Side-chain variants of a minibinder against a bacterial cupin domain-containing protein

The site considered here, on a bacterial cupin domain-containing protein, poses a problem of mixed chemistry. Its strands and loops present aromatic rings alongside amides, lysines and exposed backbone groups. A binder has to cover the nonpolar surface while compensating any polar group that it separates from water.

The target sequence is: MYVKPDIQTFQCKDDGKIPNNGRFPIIVYKQVFTNTPSEIEPAFNRHGWTNSWVNGIFDYHHYHTNTHEVLGVRSGDAVVQIGGEQGERLEIQTGDVIVLPAGTGHKRLSQSPDFSVVGAYPNGQSPNLKKGDTGSRAQSLSEIKQVPAAETDPVFGERGPLLDYWKDCKEDGCD

The starting design, a 74-residue minibinder, is: QSRENLTEREREALRRFSQLINAAAHGQKVDPEIFEEGLEVVRARDKAAGRELLEEWGEHLSPEVRRALEAAVQ

Here is the predicted structure of the unmutated complex.
Amino acid sequence: MYVKPDIQTFQCKDDGKIPNNGRFPIIVYKQVFTNTPSEIEPAFNRHGWTNSWVNGIFDYHHYHTNTHEVLGVRSGDAVVQIGGEQGERLEIQTGDVIVLPAGTGHKRLSQSPDFSVVGAYPNGQSPNLKKGDTGSRAQSLSEIKQVPAAETDPVFGERGPLLDYWKDCKEDGCD
Amino acid sequence: QSRENLTEREREALRRFSQLINAAAHGQKVDPEIFEEGLEVVRARDKAAGRELLEEWGEHLSPEVRRALEAAVQ
């Protein structure tokens, strides 16, 4: 049983430039580390989301086709656009966590001077870096489909809400 | 030219190198032994992998790291 934090989920559709992920929602954990931002990176790493770093979010739309990504706001605040130029705008602040399934476009629109995030990846996968360019779209769609659901929740571990939201089974295909 | 002929050790070195380049592009410190081993595999066995990392991450790398990778894929 997991603690019930303030969690928001949403789905972003493929917009023709940014593929997004048609199977897994974006998951936003509000204020789960507000009082313990220094524990974000250790928590991600403990739960198998590794190859981590601390920096900002790029100010152009980009996505990764070969891995999911988690971002935890370590300091400051920002406005980010998720899912393409017509996608969702999110206001995020210290202690928030965002899980971005493979293919999800993201771009920082604005930030406080001290804004920083921890980034990390399931099993320490090394992300590629894609922009909304054409020319490789079919390959990108195929790569995104091949990224399996994560086996752990970056915040809560083996029994966290990500595992419920990312259940990629239908009644007949749930193995 | 062909990545399919890499040994398991070489594949692991490239995997760690890719992680290191991503981390370096996000401002993290570079483990010199992992960096040098990865550069050697890029230079000797898989320049295409190095060129892909450089194309994707190069503008985010320090001048020192970027130049070393550029030299390896030359």

In the starting complex, the binder meets the target through helix 1, the loop that follows it, and helix 3. All structures and outcomes described here are computer predictions of binding, not measurements. Each round mutates the current lead, meaning the best design so far, and is judged against it.

Round 1 makes the mutation E56N in helix 3, and the variant ranks better than the starting design. Binder Glu56 rests against target Asn128 and forms a salt bridge with target Lys130. The shorter, neutral Asn56 keeps the Asn128 contact but exchanges the salt bridge for a hydrogen bond to the backbone of target Leu129. Next to it, binder Trp57 gains a hydrogen bond to the backbone of target Pro127. Closer pairing with this loop's backbone may outweigh the lost charge pair. E56N is carried forward.

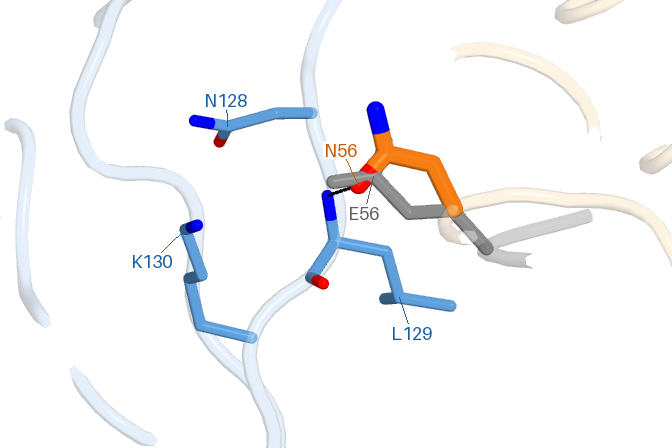
E56N is shown with the old side chain in gray, the new one in orange, and target Asn128, Leu129 and Lys130 in blue. Each close-up shows one of several predicted models, with close polar atoms joined by dashes; some don't hold up in repeat predictions, and the text doesn't count them.

Round 2 combines S18H in helix 1 with Q28V in the following loop, and the pair ranks far worse. In the current lead, Ser18 only grazes target Ser126, while Gln28 lies against target Trp53 and hydrogen-bonds to the backbone of target Val54. The variant cannot be placed reliably on the target, so its contacts are unknown and neither mutation can be singled out.

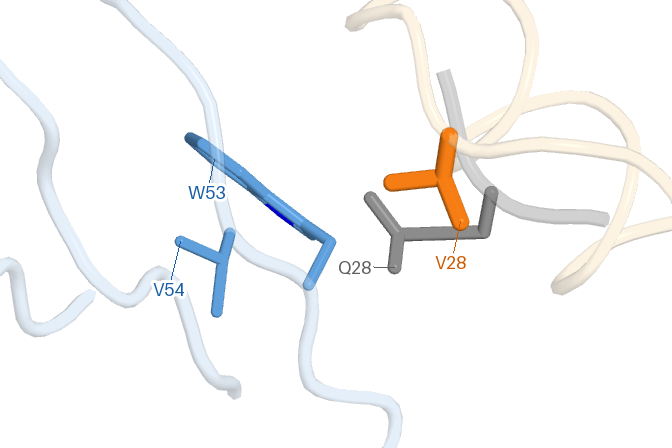
Q28V is shown with target Trp53 and Val54.

Round 3 tests N56M, which is predicted to destabilize the complex substantially. Methionine still touches target Asn128, but the hydrogen bond to target Leu129 disappears, as do those from binder Trp57 to target Pro127 and from the backbone of binder Gln19 to target Ser126. Nonpolar contact alone seems a poor match for this loop, and Asn56 stays.

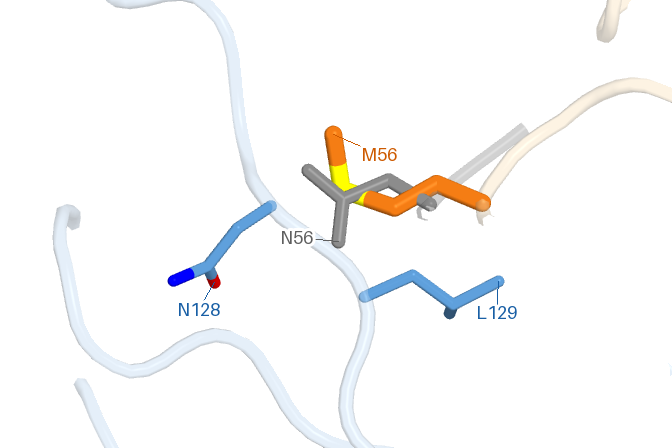
N56M is shown with target Asn128 and Leu129.

In round 4, H26M in helix 1 underperforms in silico by a wide margin. Binder His26 sits against target Trp53, with its backbone hydrogen-bonded to target Asn55. Met26 preserves this arrangement and adds packing against target Asn55 and Phe58, while binder Asn56 loses its bond to target Leu129. A flexible chain may fit here less well than a compact polar ring, even though it reaches more of the target.

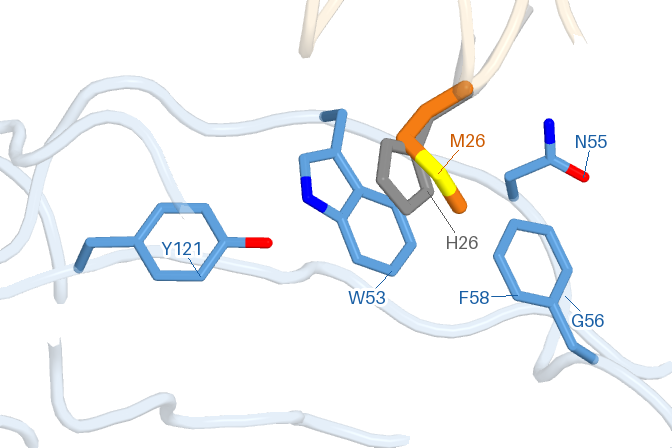
H26M is shown among target Trp53, Asn55, Phe58 and Tyr121.

Round 5 introduces Q19V in helix 1 and is expected to reduce affinity sharply. Like Gln19, valine contacts target Asn51 and bonds through its own backbone to target Ser126. It cannot, however, reproduce the glutamine side chain's hydrogen bond to the backbone of target Gly124. That loss, perhaps with valine's weak preference for helices, appears to outweigh a new bond between binder Asn22 and target Asn51.

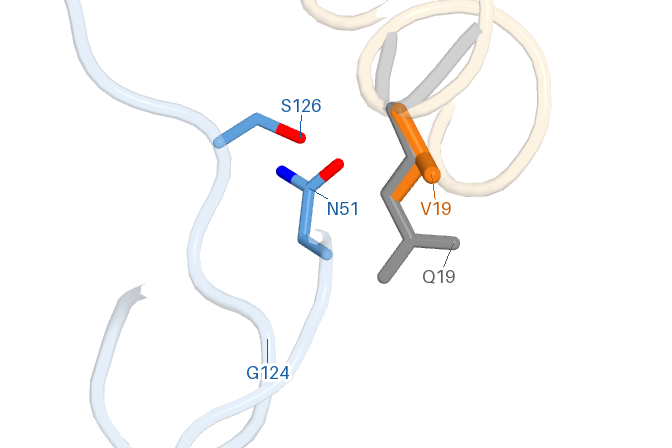
Q19V is shown with target Asn51, Gly124 and Ser126.

The mutation in round 6, Q28G, ranks far worse. With no side chain, this loop position loses its contact with target Trp53 and its hydrogen bond to target Val54. Glycine also gives the backbone more freedom, so the cost could come from a looser binder loop as well as from the missing contacts.

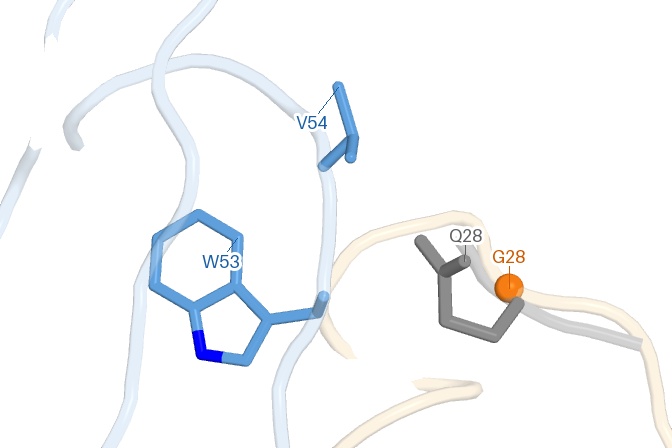
Q28G is shown with target Trp53 and Val54.

Round 7 pairs N56D with H60V, both in helix 3, and the variant outperforms the current lead in silico. Asp56 gives up the hydrogen bond to target Leu129 but lies against both that residue and Asn128, and it restores the salt bridge to target Lys130. Aspartate plausibly combines the short reach of asparagine with the charge of glutamate. Val60 keeps the contact that His60 makes with target Phe58, while dropping the packing and hydrogen bond with target Tyr60. Binder Trp57 also gains contact with target Asn128. The mutations cannot be credited separately, and both are carried forward.

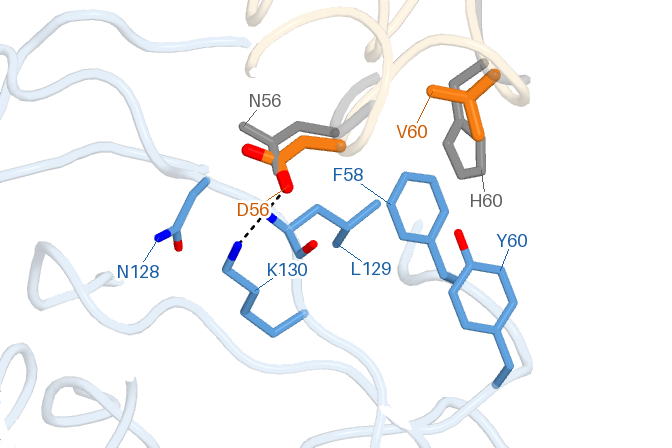
N56D and H60V are shown with target Phe58, Tyr60, Asn128, Leu129 and Lys130.

Round 8 tests Q19H, which leaves the ranking essentially unchanged. Histidine touches target Asn51 and Gly124 and retains the hydrogen bond to the Gly124 backbone. The backbone bond to target Ser126 is absent, and binder Asn22 gains a bond to target Asn51. Set beside the valine result, this suggests that a hydrogen-bonding group within reach of Gly124 is what matters. The current lead keeps Gln19.

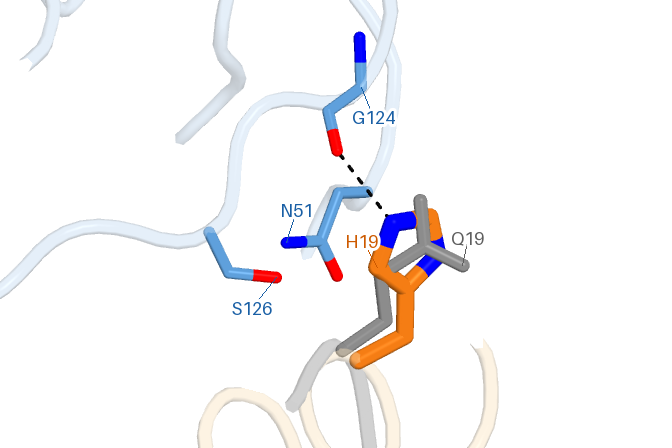
Q19H is shown with target Asn51, Gly124 and Ser126.

In round 9, R15K in helix 1 and V60A in helix 3 are together predicted to destabilize the complex strongly. Binder Lys15, like Arg15, only brushes target Ser126. Ala60 no longer holds contact with target Phe58, and the salt bridge from binder Asp56 to target Lys130 is lost. The contacts make the shortened side chain at position 60 the likelier cause, although it is not tested alone.

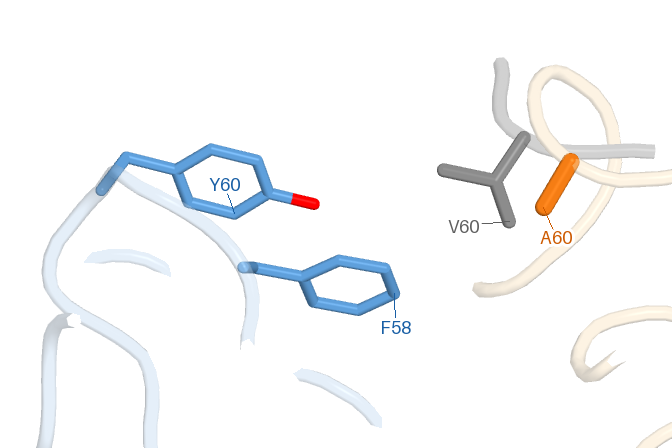
V60A is shown with target Phe58 and Tyr60.

Round 10 makes W57R in helix 3, and the variant ranks far worse. In the current lead, Trp57 spreads across target Phe58, Pro127, Asn128 and Leu129 and hydrogen-bonds to the Pro127 backbone. No dependable bound arrangement emerges for the arginine variant. A flexible, charged side chain is presumably a poor substitute for a broad indole ring on this largely nonpolar patch.

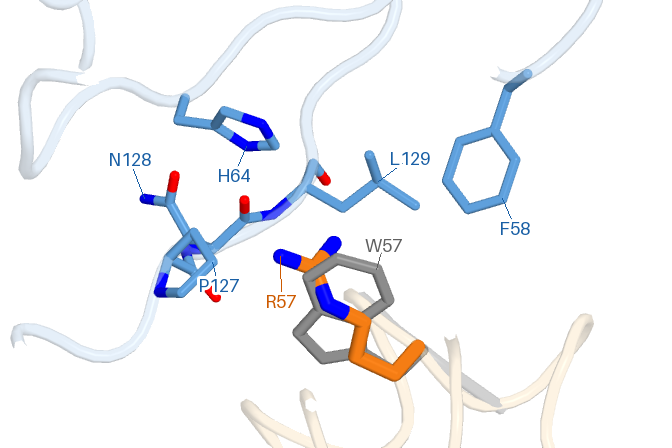
W57R, overlaid on the earlier design's pose, is shown with target Phe58, His64, Pro127, Asn128 and Leu129.

Round 11 introduces Q28M, with no appreciable change in predicted affinity. Methionine maintains the contact with target Trp53 but has no hydrogen bond to target Val54. That bond therefore seems dispensable, at least when a side chain of similar length still covers the ring. Gln28 is retained.

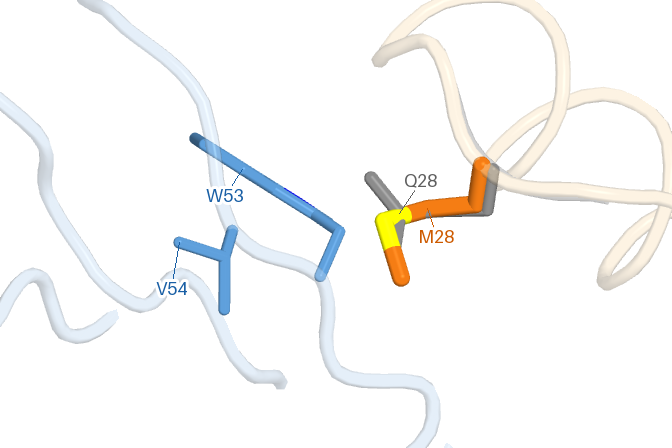
Q28M is shown with target Trp53 and Val54.

In round 12, W57H underperforms heavily in silico. Histidine preserves the hydrogen bond to the backbone of target Pro127 but none of the tryptophan's packing. Neighboring binder Asp56 also loses its contact with target Leu129 and its salt bridge to target Lys130. The hydrogen bond alone is evidently insufficient, and the larger ring probably helps to seat this part of helix 3.

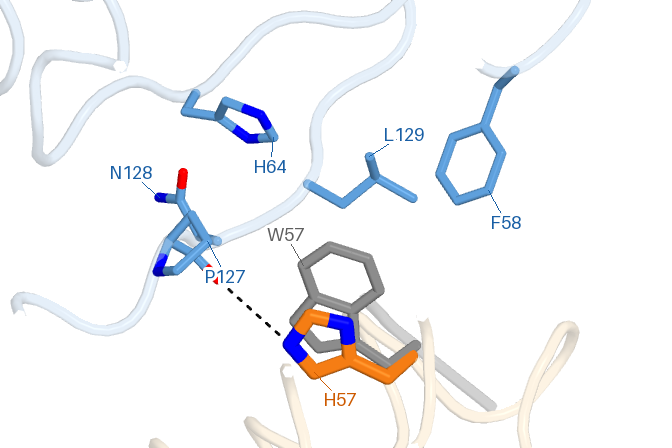
W57H is shown with target Phe58, His64, Pro127, Asn128 and Leu129.

Round 13 tests H26Y, which is expected to reduce affinity greatly. Tyrosine keeps the contact with target Trp53 and the backbone bond to target Asn55, and it adds packing against target Asn55 and Phe58. Binder Asn22 gains a bond to target Asn51 and contact with target Ser126, whereas binder Gln28 comes away from Trp53. The larger ring may crowd the site, but the contacts do not clearly account for so large a drop.

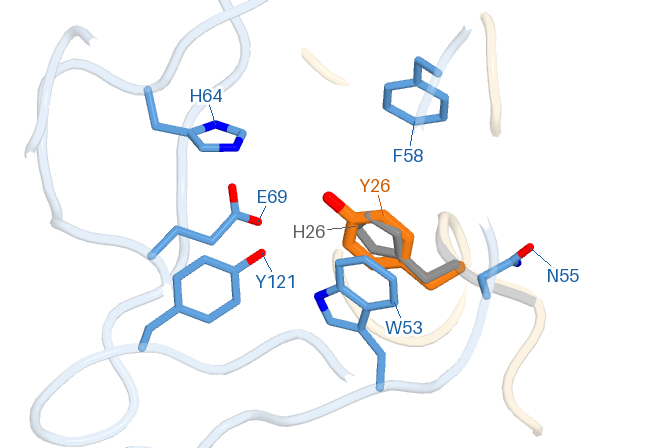
H26Y is shown among target Trp53, Asn55, Phe58, His64, Glu69 and Tyr121.

Round 14 combines R15M with H26F and ranks far worse. Met15 loses the arginine's marginal contact with target Ser126. Phe26 makes the same target contacts as Tyr26, and the backbone of binder Gln19 loses its bond to Ser126. The two effects are not separated, but the result agrees with those for methionine and tyrosine, where wider contact at position 26 also accompanies a poorer ranking.

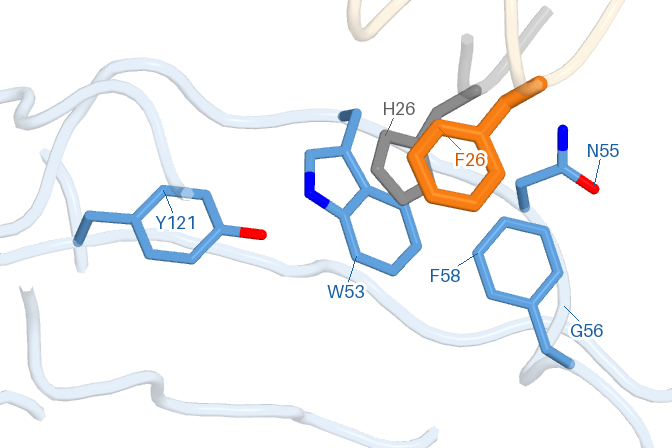
H26F is shown among target Trp53, Asn55, Phe58 and Tyr121.

In round 15, the adjacent mutations D56E and W57Q are predicted to destabilize the complex severely. The variant's position on the target is too uncertain for contacts to be assigned. Glutamate keeps the charge that pairs with target Lys130, whereas glutamine lacks the ring that covers target Phe58 and Pro127 through Leu129. The other substitutions of Trp57 suggest that its loss could suffice, though the longer acid may contribute.

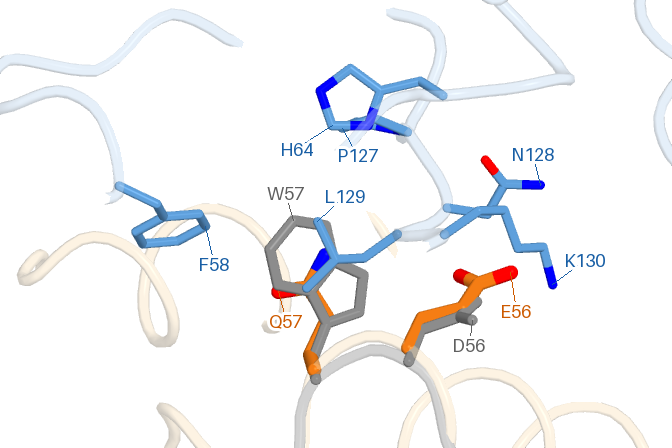
D56E and W57Q, overlaid on the earlier design's pose, are shown with target Phe58, Pro127, Asn128, Leu129 and Lys130.

Round 16 makes Q19Y and H26Q in helix 1, and the pair falls far behind the current lead in silico. Again no trustworthy bound structure is obtained. The side chains that engage target Gly124 and Trp53 change at once, which may unsettle the whole helix at the interface, but the share due to each is unknown.

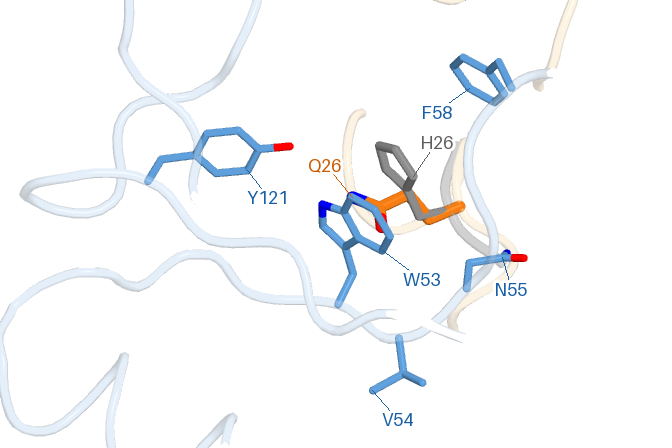
H26Q, overlaid on the earlier design's pose, is shown with target Trp53, Val54, Asn55, Phe58 and Tyr121.

Round 17 introduces A23Q in helix 1, which is expected to enhance affinity. Binder Ala23 has no persistent contact with the target, but the longer glutamine reaches the backbone of target Ser52 and hydrogen-bonds to it. Binder Asn22 also gains a bond to target Asn51. Because the Asn22 bond appears in variants that rank no better or far worse, the link to Ser52 is the more plausible source of the gain. A23Q is carried forward.

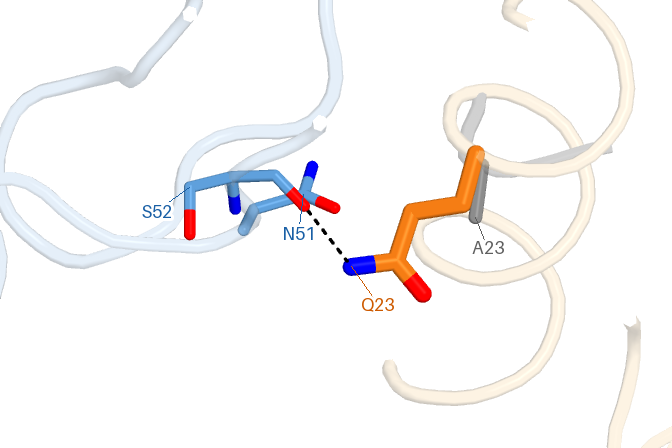
A23Q is shown with target Asn51 and Ser52.

Round 18 pairs Q28A with V60H, and the variant ranks about level with the current lead. Ala28 loses the contacts with target Trp53 and Val54. Binder His60 keeps contact with target Phe58 and recovers the packing and hydrogen bond with target Tyr60, while binder Asp56 loses its salt bridge to target Lys130. Gains and losses may cancel, or each mutation may matter little. Neither is adopted.

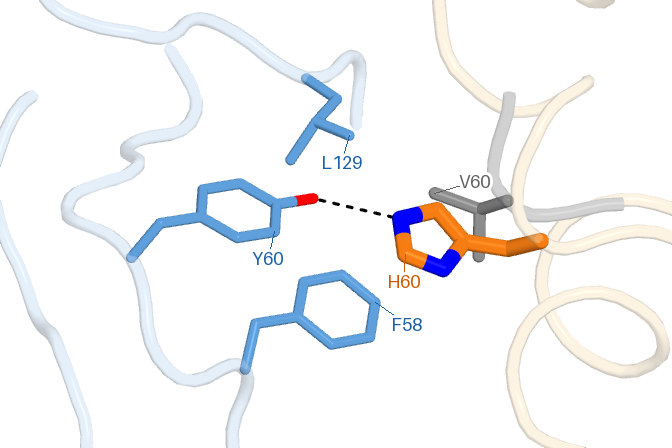
V60H is shown with target Phe58, Tyr60 and Leu129.

The best design overall is the one from round 17. It differs from the starting design by A23Q, E56D and H60V, ranks far better than it, and has a confidently predicted interface.

Its sequence is: QSRENLTEREREALRRFSQLINQAAHGQKVDPEIFEEGLEVVRARDKAAGRELLEDWGEVLSPEVRRALEAAVQ

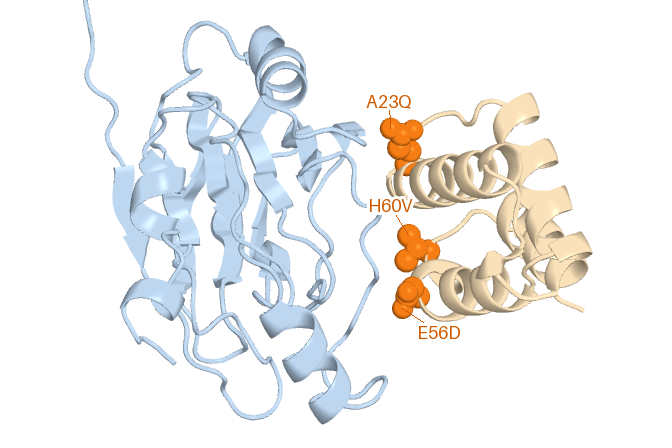
The whole final complex is shown with the target in pale blue, the binder in pale orange, and the side chains that differ from the start as orange spheres.

On binder helix 3, the predictions favor tryptophan at position 57, where it covers target Phe58 and Pro127 through Leu129 and bonds to the Pro127 backbone. Position 56 suits a short polar side chain: asparagine ranks above glutamate and far above methionine, and the best design uses aspartate, paired with target Lys130. Position 60 appears to need enough bulk to reach target Phe58, which valine and histidine both supply. Binder Glu59 forms a salt bridge with target Lys131 in the final model, but its contribution is untested.

On helix 1, the predictions favor polar side chains long enough to reach the target's backbone, namely glutamine or histidine at position 19 for Gly124 and glutamine at position 23 for Ser52. Between them, binder Asn22, which is never varied, bonds to target Asn51 and rests against target Pro127. Histidine is preferred at position 26 beside target Trp53, and glutamine or methionine serves against the same ring from loop position 28, where alanine is tolerated at least in the company of binder His60.

The predictions argue against a smaller or charged residue in place of Trp57, methionine at position 56, valine at 19, glycine at 28, and more hydrophobic side chains at 26, even when these touch more of the target.